Side-chain swaps in a nanobody against an autophagy-related protein

Our target is a eukaryotic autophagy-related protein: MAKISFKMEHPLERRQAEAARIREKYPDRIPVIVERAEKSDIPDIDKKKYLVPADLTVGQFVYVVRKRIKLTPEKAIFIFIKNILPPTAAMMSAIYEENKDEDGFLYMTYSGENTFGSLIM

Our starting nanobody, numbered sequentially rather than by an antibody scheme, is: QVQLVESGGGLVQAGGSLRLSCAASGFTVSTDFMGWYRQAPGKQRELVAAIASSGATGLADFVKGRFTISRGNAKNTVYLQMNSLSVEDTAVYYCATALIDPSPGIGIMYWGQGTQVTVSS

Folding the sequences together gives this model.
Amino acid sequence: MAKISFKMEHPLERRQAEAARIREKYPDRIPVIVERAEKSDIPDIDKKKYLVPADLTVGQFVYVVRKRIKLTPEKAIFIFIKNILPPTAAMMSAIYEENKDEDGFLYMTYSGENTFGSLIM
Amino acid sequence: QVQLVESGGGLVQAGGSLRLSCAASGFTVSTDFMGWYRQAPGKQRELVAAIASSGATGLADFVKGRFTISRGNAKNTVYLQMNSLSVEDTAVYYCATALIDPSPGIGIMYWGQGTQVTVSS
């Protein structure tokens, strides 16, 4: 039973307005939506929306996500953007510019398993 | 040391078939997810097919009934059989895998260099 996604919860115009407001008010921040993949047993995240420093690397942001979901050190995490795992050394600003949604948010999905997104059941 | 080498691309008439191969080294294809992606000119790279370590497979809706993914464990190779090709299938096709980097326990994606598939009308 699917949890309501950020896109299902908020209409496009509201998401666009919010992303624009964030970028105007916090120009050095990247608006990111983080959601758990539907089929994963990895702990859910309590807050989906993050304002991420533009110069943070993907690997550094993954550390933030791990702490937020209280993932134990021995467990791996897979973080996807459009079914692709971004390079850990990449800057979040570069990832944002290449992958931002039409609403102005960057969407990231995380899983405890390498499932290449939702293709395999 | 992880390497993925695609082959089998080329020029083919609409309605025709091609079989792509992805030879892997530095890991065993049967122990990890393998995927085929494609990127058409001016479009984002998209997941086409995937095969799990269990042997379970998944196909994107736009290729169902036409493409098949399979694995040859003896040759450490993954295959994409493409039938009933149309001009919309013209793209560079990439194979990919994701392996865990133990510090910080994050999945890292590895790509081949790609093989061009061109479908003429």

Every structure and every effect on binding described here is predicted by computation, and none has been measured in a laboratory.

We begin with Phe33Ser, in the nanobody's CDR1, and the modelled interaction gets weaker. The phenylalanine ring rests against the target's Asn114, Thr115, Phe116 and Ile120. With serine, the binder has no reliably predicted placement, so we can only infer that losing this broad surface is costly here. The starting design remains the parent sequence, the best so far and the one we edit next.

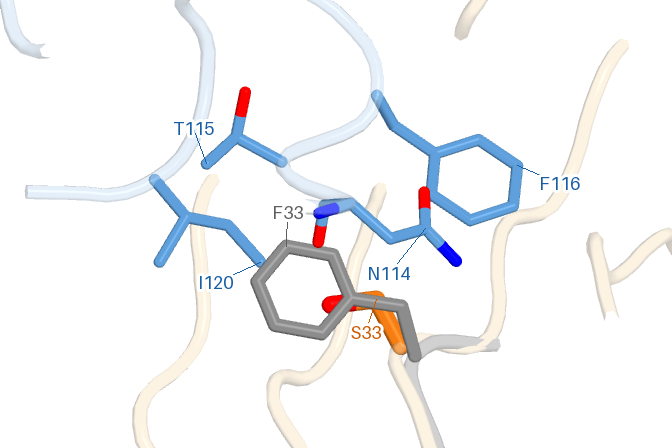
Phe33Ser is overlaid on the earlier pose near target Asn114, Thr115, Phe116 and Ile120, with the old side chain gray, the new one orange and target residues blue. Throughout, dashed lines are the polar contacts of just the one model drawn; only those that persist from model to model count as bonds in the text.

With Gly105Leu, in CDR3, the modelled interaction gets stronger. The glycine backbone forms hydrogen bonds with target Arg66 and with the backbone of Ile77, in a target strand. Leucine keeps the Ile77 bond and, although the Arg66 bond drops out of this model, lays its side chain along the target loop at Glu74, Lys75 and Ala76. That added surface probably explains the gain, and we carry the swap forward.

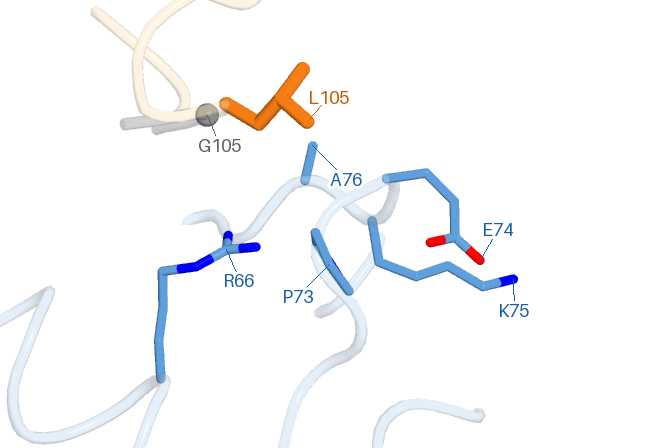
Gly105Leu is shown with target Arg66, Pro73, Glu74, Lys75 and Ala76.

Next door, Pro104Leu makes the modelled interaction much stronger. Proline only grazes target Arg66, and leucine has no consistent partner, so the contacts don't explain the result. Perhaps removing proline's rigid ring lets CDR3 settle more comfortably against the target. Leu104 joins the parent sequence.

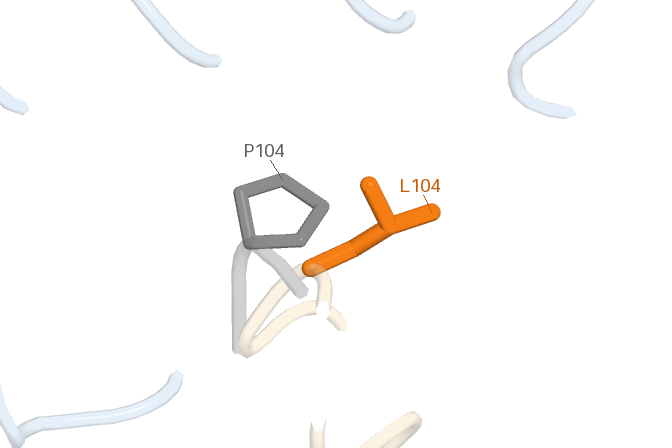
Pro104Leu is shown with no target residue near enough to draw.

Now we combine Leu59Gly in CDR2 with Gly107Tyr in CDR3, and the modelled interaction weakens. Position 59 trades a faint contact with target Ile120 for one with Leu119. Tyrosine keeps glycine's backbone hydrogen bond to target Ile77 and presses against Ala76, Ile77 and Phe78. Some contacts appear elsewhere, but binder Ala98 and Ile100 both lose target Phe78, and Ala98 also loses target Leu85. The ring may be displacing useful packing, though this candidate cannot separate the swaps. We keep neither.

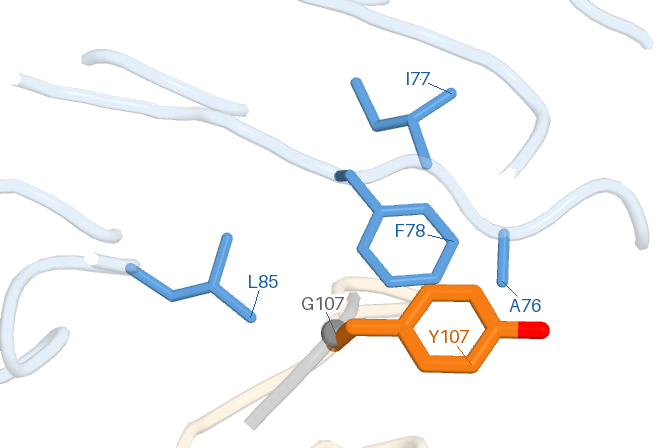
Gly107Tyr is shown with target Ala76, Ile77, Phe78 and Leu85.

Ala52Asp, in CDR2, leaves the modelled interaction about the same. Alanine has no lasting contact here, while aspartate reaches target Ile120. A charged group has little to offer a hydrocarbon side chain, which may be why the contact brings no benefit. The parent sequence keeps alanine.

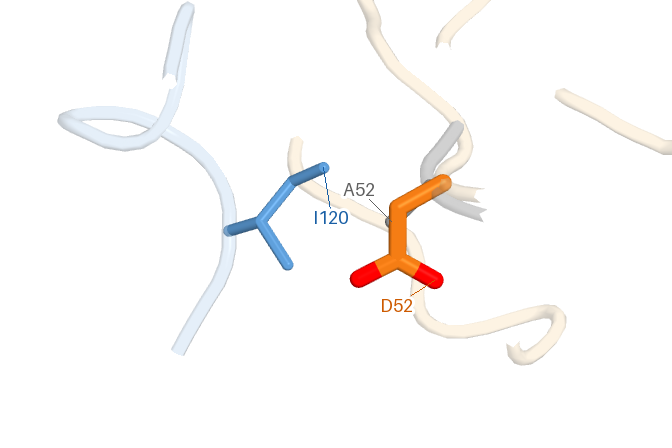
Ala52Asp is shown beside target Ile120.

Staying in CDR2, we try Leu59Met, and the modelled interaction is essentially unchanged. Leucine brushes target Ile120, and methionine brushes Leu119 instead. Both seem too peripheral to matter much, and we stay with leucine.

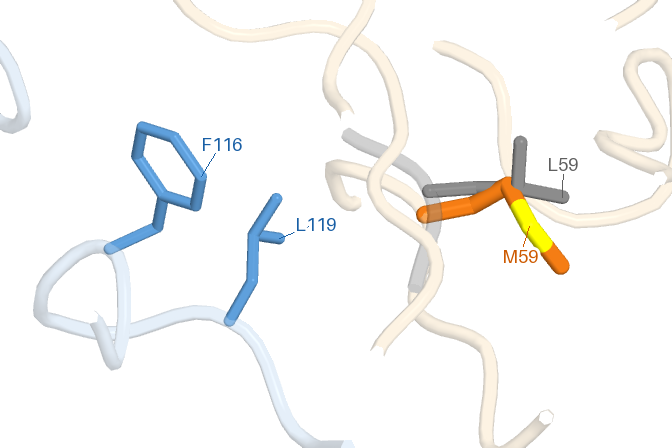
Leu59Met is shown near target Phe116 and Leu119.

Back in CDR3, Gly107Ala makes the modelled interaction much weaker. The backbone bond to target Ile77 survives, the new methyl group meets target Phe78, and binder Ala52 picks up target Ile120. Those contacts alone don't account for the drop. One possibility is that lying so close to the target strand requires glycine's small size or its unusual backbone freedom. Gly107 stays.

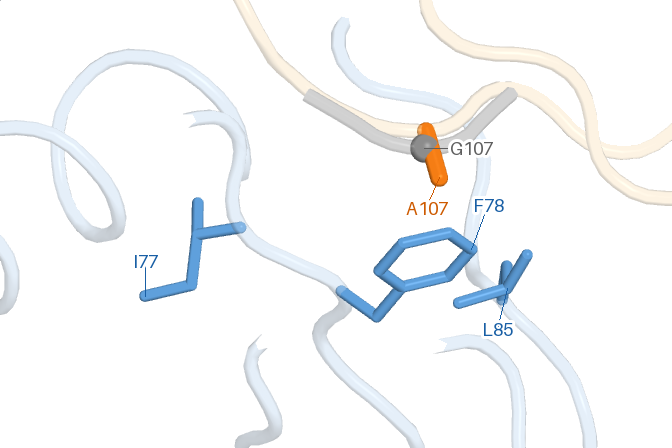
Gly107Ala is shown with target Ile77, Phe78 and Leu85.

Our next candidate carries Phe33Asn in CDR1, and its modelled interaction is far weaker. The ring's contacts with target Asn114, Thr115 and Phe116 disappear, and the nanobody adopts a different pose, with asparagine against target Leu85. This suggests that the ring helps orient this parent sequence, so we set the swap aside.

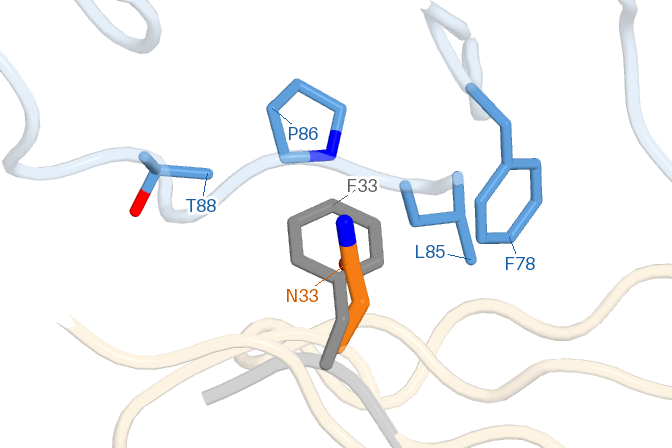
Phe33Asn is shown with the old binder overlaid on the new pose, near target Phe78, Leu85, Pro86 and Thr88.

What about Gly107Tyr by itself? The modelled interaction gets much weaker. Once again tyrosine keeps the backbone bond and covers target Ala76, Ile77 and Phe78. Its neighbors in CDR3 gain contacts too, but binder Ala98 loses target Leu85 and binder Ile100 loses target Phe78. Tyrosine is therefore enough to do the damage, plausibly by crowding the loop, and Leu59Gly may have softened the effect earlier. The parent sequence is unchanged.

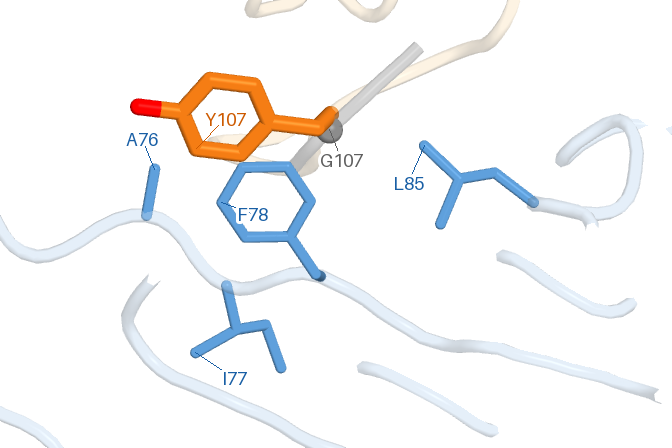
The single swap Gly107Tyr is shown against target Ala76, Ile77, Phe78 and Leu85.

Further along CDR3, Met109Phe gives a far weaker modelled interaction. Methionine lies against target Ile84 and Leu85, and phenylalanine keeps both while adding Phe116. Meanwhile, binder Ala98 shifts its packing from target Leu85 to Asn114. This hydrophobic patch may suit a flexible chain better than a rigid ring, and we retain methionine.

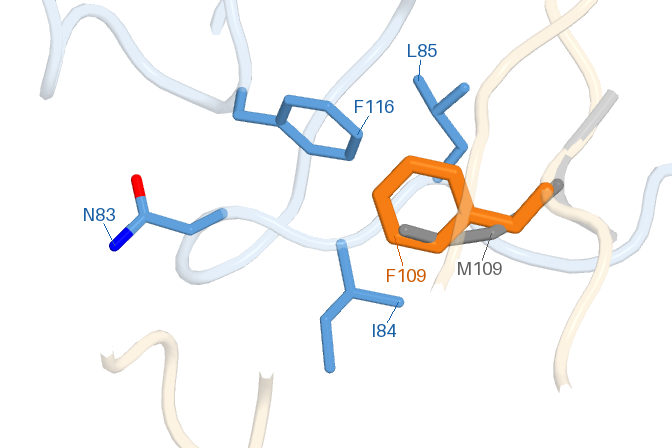
Met109Phe is shown among target Asn83, Ile84, Leu85 and Phe116.

When we pair Asp32Asn with Phe33Ser in CDR1, the modelled interaction gets stronger. Position 32 loses a negative charge but has no persistent target contact in either form. Serine gives up the ring's contact with target Thr115, still meets Asn114 and Phe116, and adds a hydrogen bond to the Asn114 backbone. Binder Ala98 also gains contact with target Phe116.

Recall that Phe33Ser alone weakened the modelled interaction of the starting design. A small hydroxyl is a sensible partner for exposed loop backbone, but its value apparently depends on context. We cannot tell whether Asn32, the two CDR3 leucines or their combination makes the difference. Both swaps enter the parent sequence.

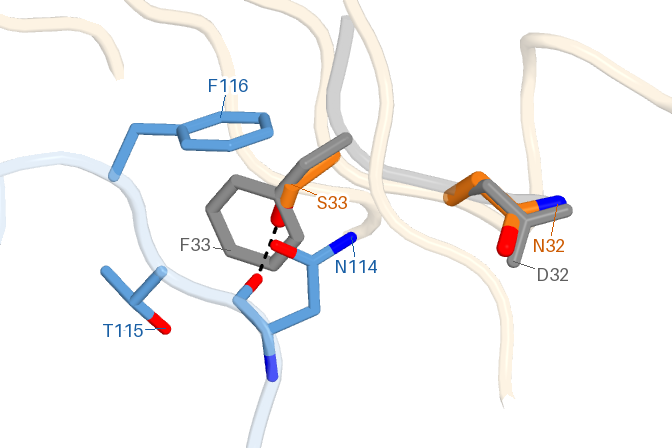
Phe33Ser and Asp32Asn are shown with target Asn114, Thr115 and Phe116.

Gly35Lys in CDR1, together with Ile100Val in CDR3, leaves the modelled interaction roughly where it was. Glycine only skims target Phe116, whereas lysine hydrogen-bonds to target Asn114 and the Thr115 backbone. Valine preserves isoleucine's contacts with target Ala76 and Phe78. Around them, target Phe116 exchanges binder Ser33 and Leu47 for Ala50 and Ala52, and binder Ala98 loses its backbone bond to target Asn114. Gains and losses may cancel, and neither swap goes forward.

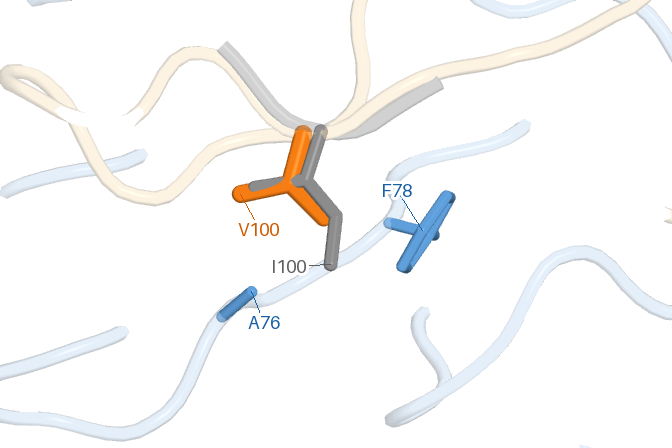
Ile100Val is shown beside target Ala76 and Phe78.

With Met34Glu, in CDR1, the modelled interaction holds about steady. Either residue makes only glancing contact with target Phe116, so the interface probably senses little of the new charge. We keep methionine.

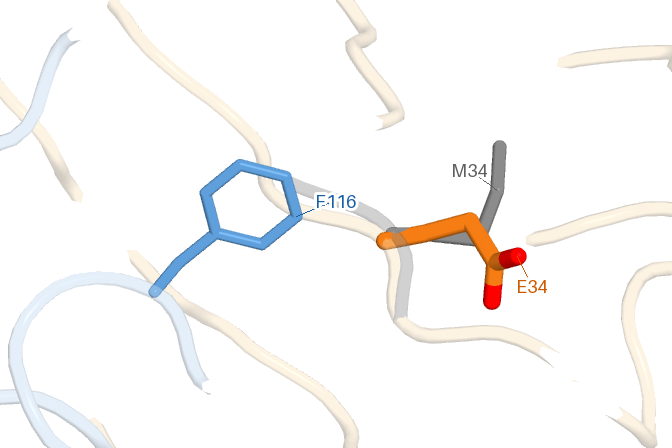
Met34Glu is shown near target Phe116.

Ile108Val, in CDR3, makes no appreciable difference to the modelled interaction. Isoleucine lightly touches target Leu85 and Thr88, and the shorter valine just reaches Leu85. The missing carbon seems to contribute little, and the parent sequence stands.

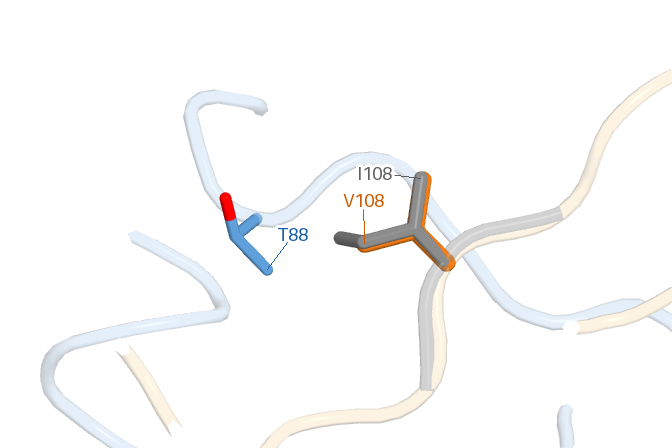
Ile108Val is shown near target Thr88.

We return to CDR1 for Gly35Ile, and the modelled interaction becomes much weaker. Isoleucine turns glycine's slight contact with target Phe116 into real packing, but binder Leu47 loses its hold on that ring. Size alone is an unlikely explanation, since lysine was tolerated here alongside Ile100Val. Branching close to the backbone may be harder to accommodate than a flexible chain with a polar tip. Gly35 remains.

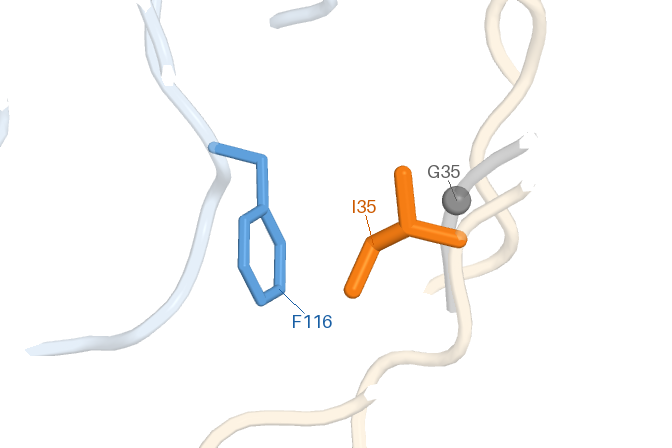
Gly35Ile is shown against target Phe116.

The next candidate combines Gly58Val in CDR2 with Met109Leu in CDR3, and the modelled interaction weakens sharply. In the parent sequence, Gly58 sits at the fringe of target Leu119, while Met109 nestles among target Ile84, Leu85 and Phe116. The candidate cannot be placed with confidence, so we have no new contacts to compare. Either branched side chain could disturb the fit, and we discard both.

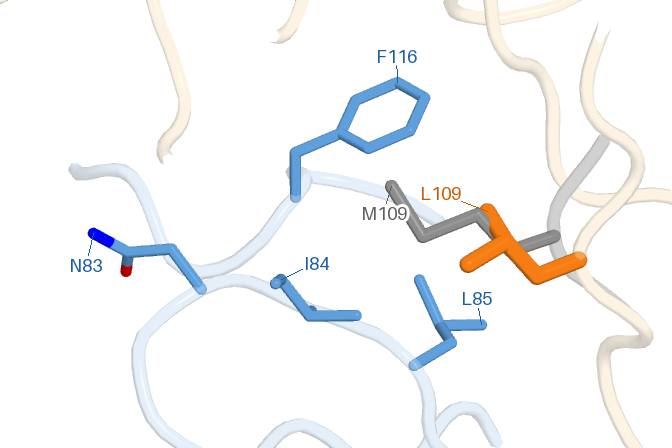
Met109Leu is shown with target Asn83, Ile84, Leu85 and Phe116.

Putting Ser33Arg in CDR1 alongside Thr97Ser in CDR3 yields a weaker modelled interaction. Arginine reproduces serine's hydrogen bond to the target Asn114 backbone and its packing with Asn114 and Phe116. Position 97 loses a marginal contact with target Asn114, which binder Ala98 now leans on. Such small differences don't explain the decline or tell us which swap causes it. Neither is kept.

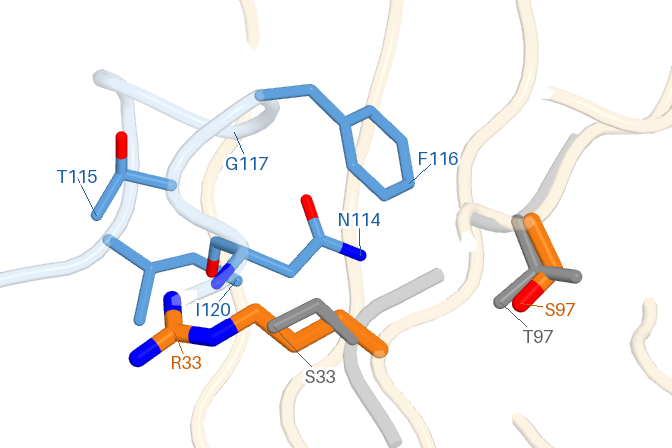
Ser33Arg and Thr97Ser are shown with target Asn114, Thr115, Phe116, Gly117 and Ile120.

With Thr97Ile and Gly107Ile, both in CDR3, the modelled interaction gets far weaker. Threonine had only slight contact with target Asn114 and Phe116, while glycine paired with the target Ile77 backbone. No trustworthy pose emerges for this candidate. The alanine and tyrosine results make position 107 the likelier cause, although Thr97Ile is never tested alone. We leave both swaps behind.

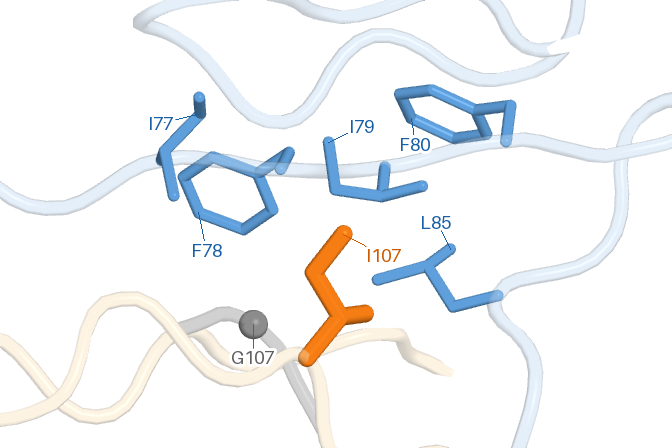
Gly107Ile is overlaid on the earlier pose near target Ile77, Phe78, Ile79, Phe80 and Leu85.

The best design in the series therefore carries Asp32Asn, Phe33Ser, Pro104Leu and Gly105Leu. Its interface is confidently predicted, and its modelled interaction is much stronger than that of the starting nanobody.

Here is its sequence: QVQLVESGGGLVQAGGSLRLSCAASGFTVSTNSMGWYRQAPGKQRELVAAIASSGATGLADFVKGRFTISRGNAKNTVYLQMNSLSVEDTAVYYCATALIDPSLLIGIMYWGQGTQVTVSS

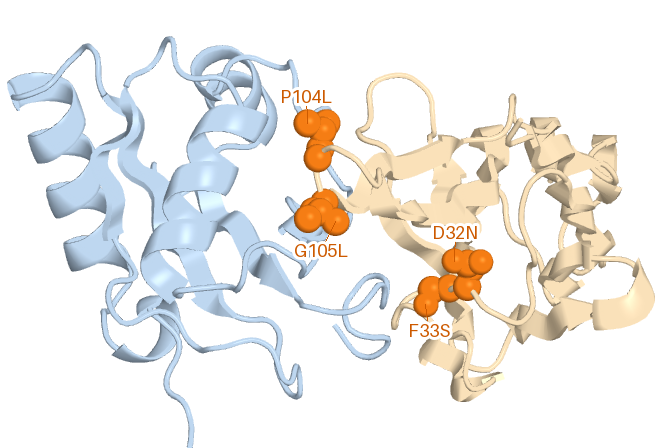
The whole final complex is shown with the target pale blue, the binder pale orange and the side chains that differ from the start as orange spheres.

So what does this target want from a binder? The predictions favor a CDR3 that runs close along the target strand, with binder positions 105 and 107 bonding to the backbone of target Ile77. They favor glycine at 107, leucine at 105 to cover target Glu74 and Ala76, and leucine over proline at 104, possibly for the loop's shape. Aliphatic side chains flank this pairing, with binder Ile100 on target Ala76 and Phe78, and binder Ile106 on target Val62 and Thr88.

Against target Ile84, Leu85 and Phe116, the predictions favor the binder's flexible Met109. Binder Ala98 and framework residues Tyr37, Leu47 and Trp111 share that patch, and binder Gln44 hydrogen-bonds to target Lys82, though none of these was varied. At the target's Asn114 loop, the favored arrangement is a small hydrogen-bonding Ser33, accompanied by Asn32 and the CDR3 leucines.

Single swaps at the binder's peripheral positions 34, 52, 59 and 108 change little. What the predictions warn against is a side chain at 107, an aromatic ring at 109, isoleucine at 35, and removing the ring at 33 without regard to context. Several of those swaps add contacts and still weaken the modelled interaction, so judge each new contact together with what happens to its neighbors.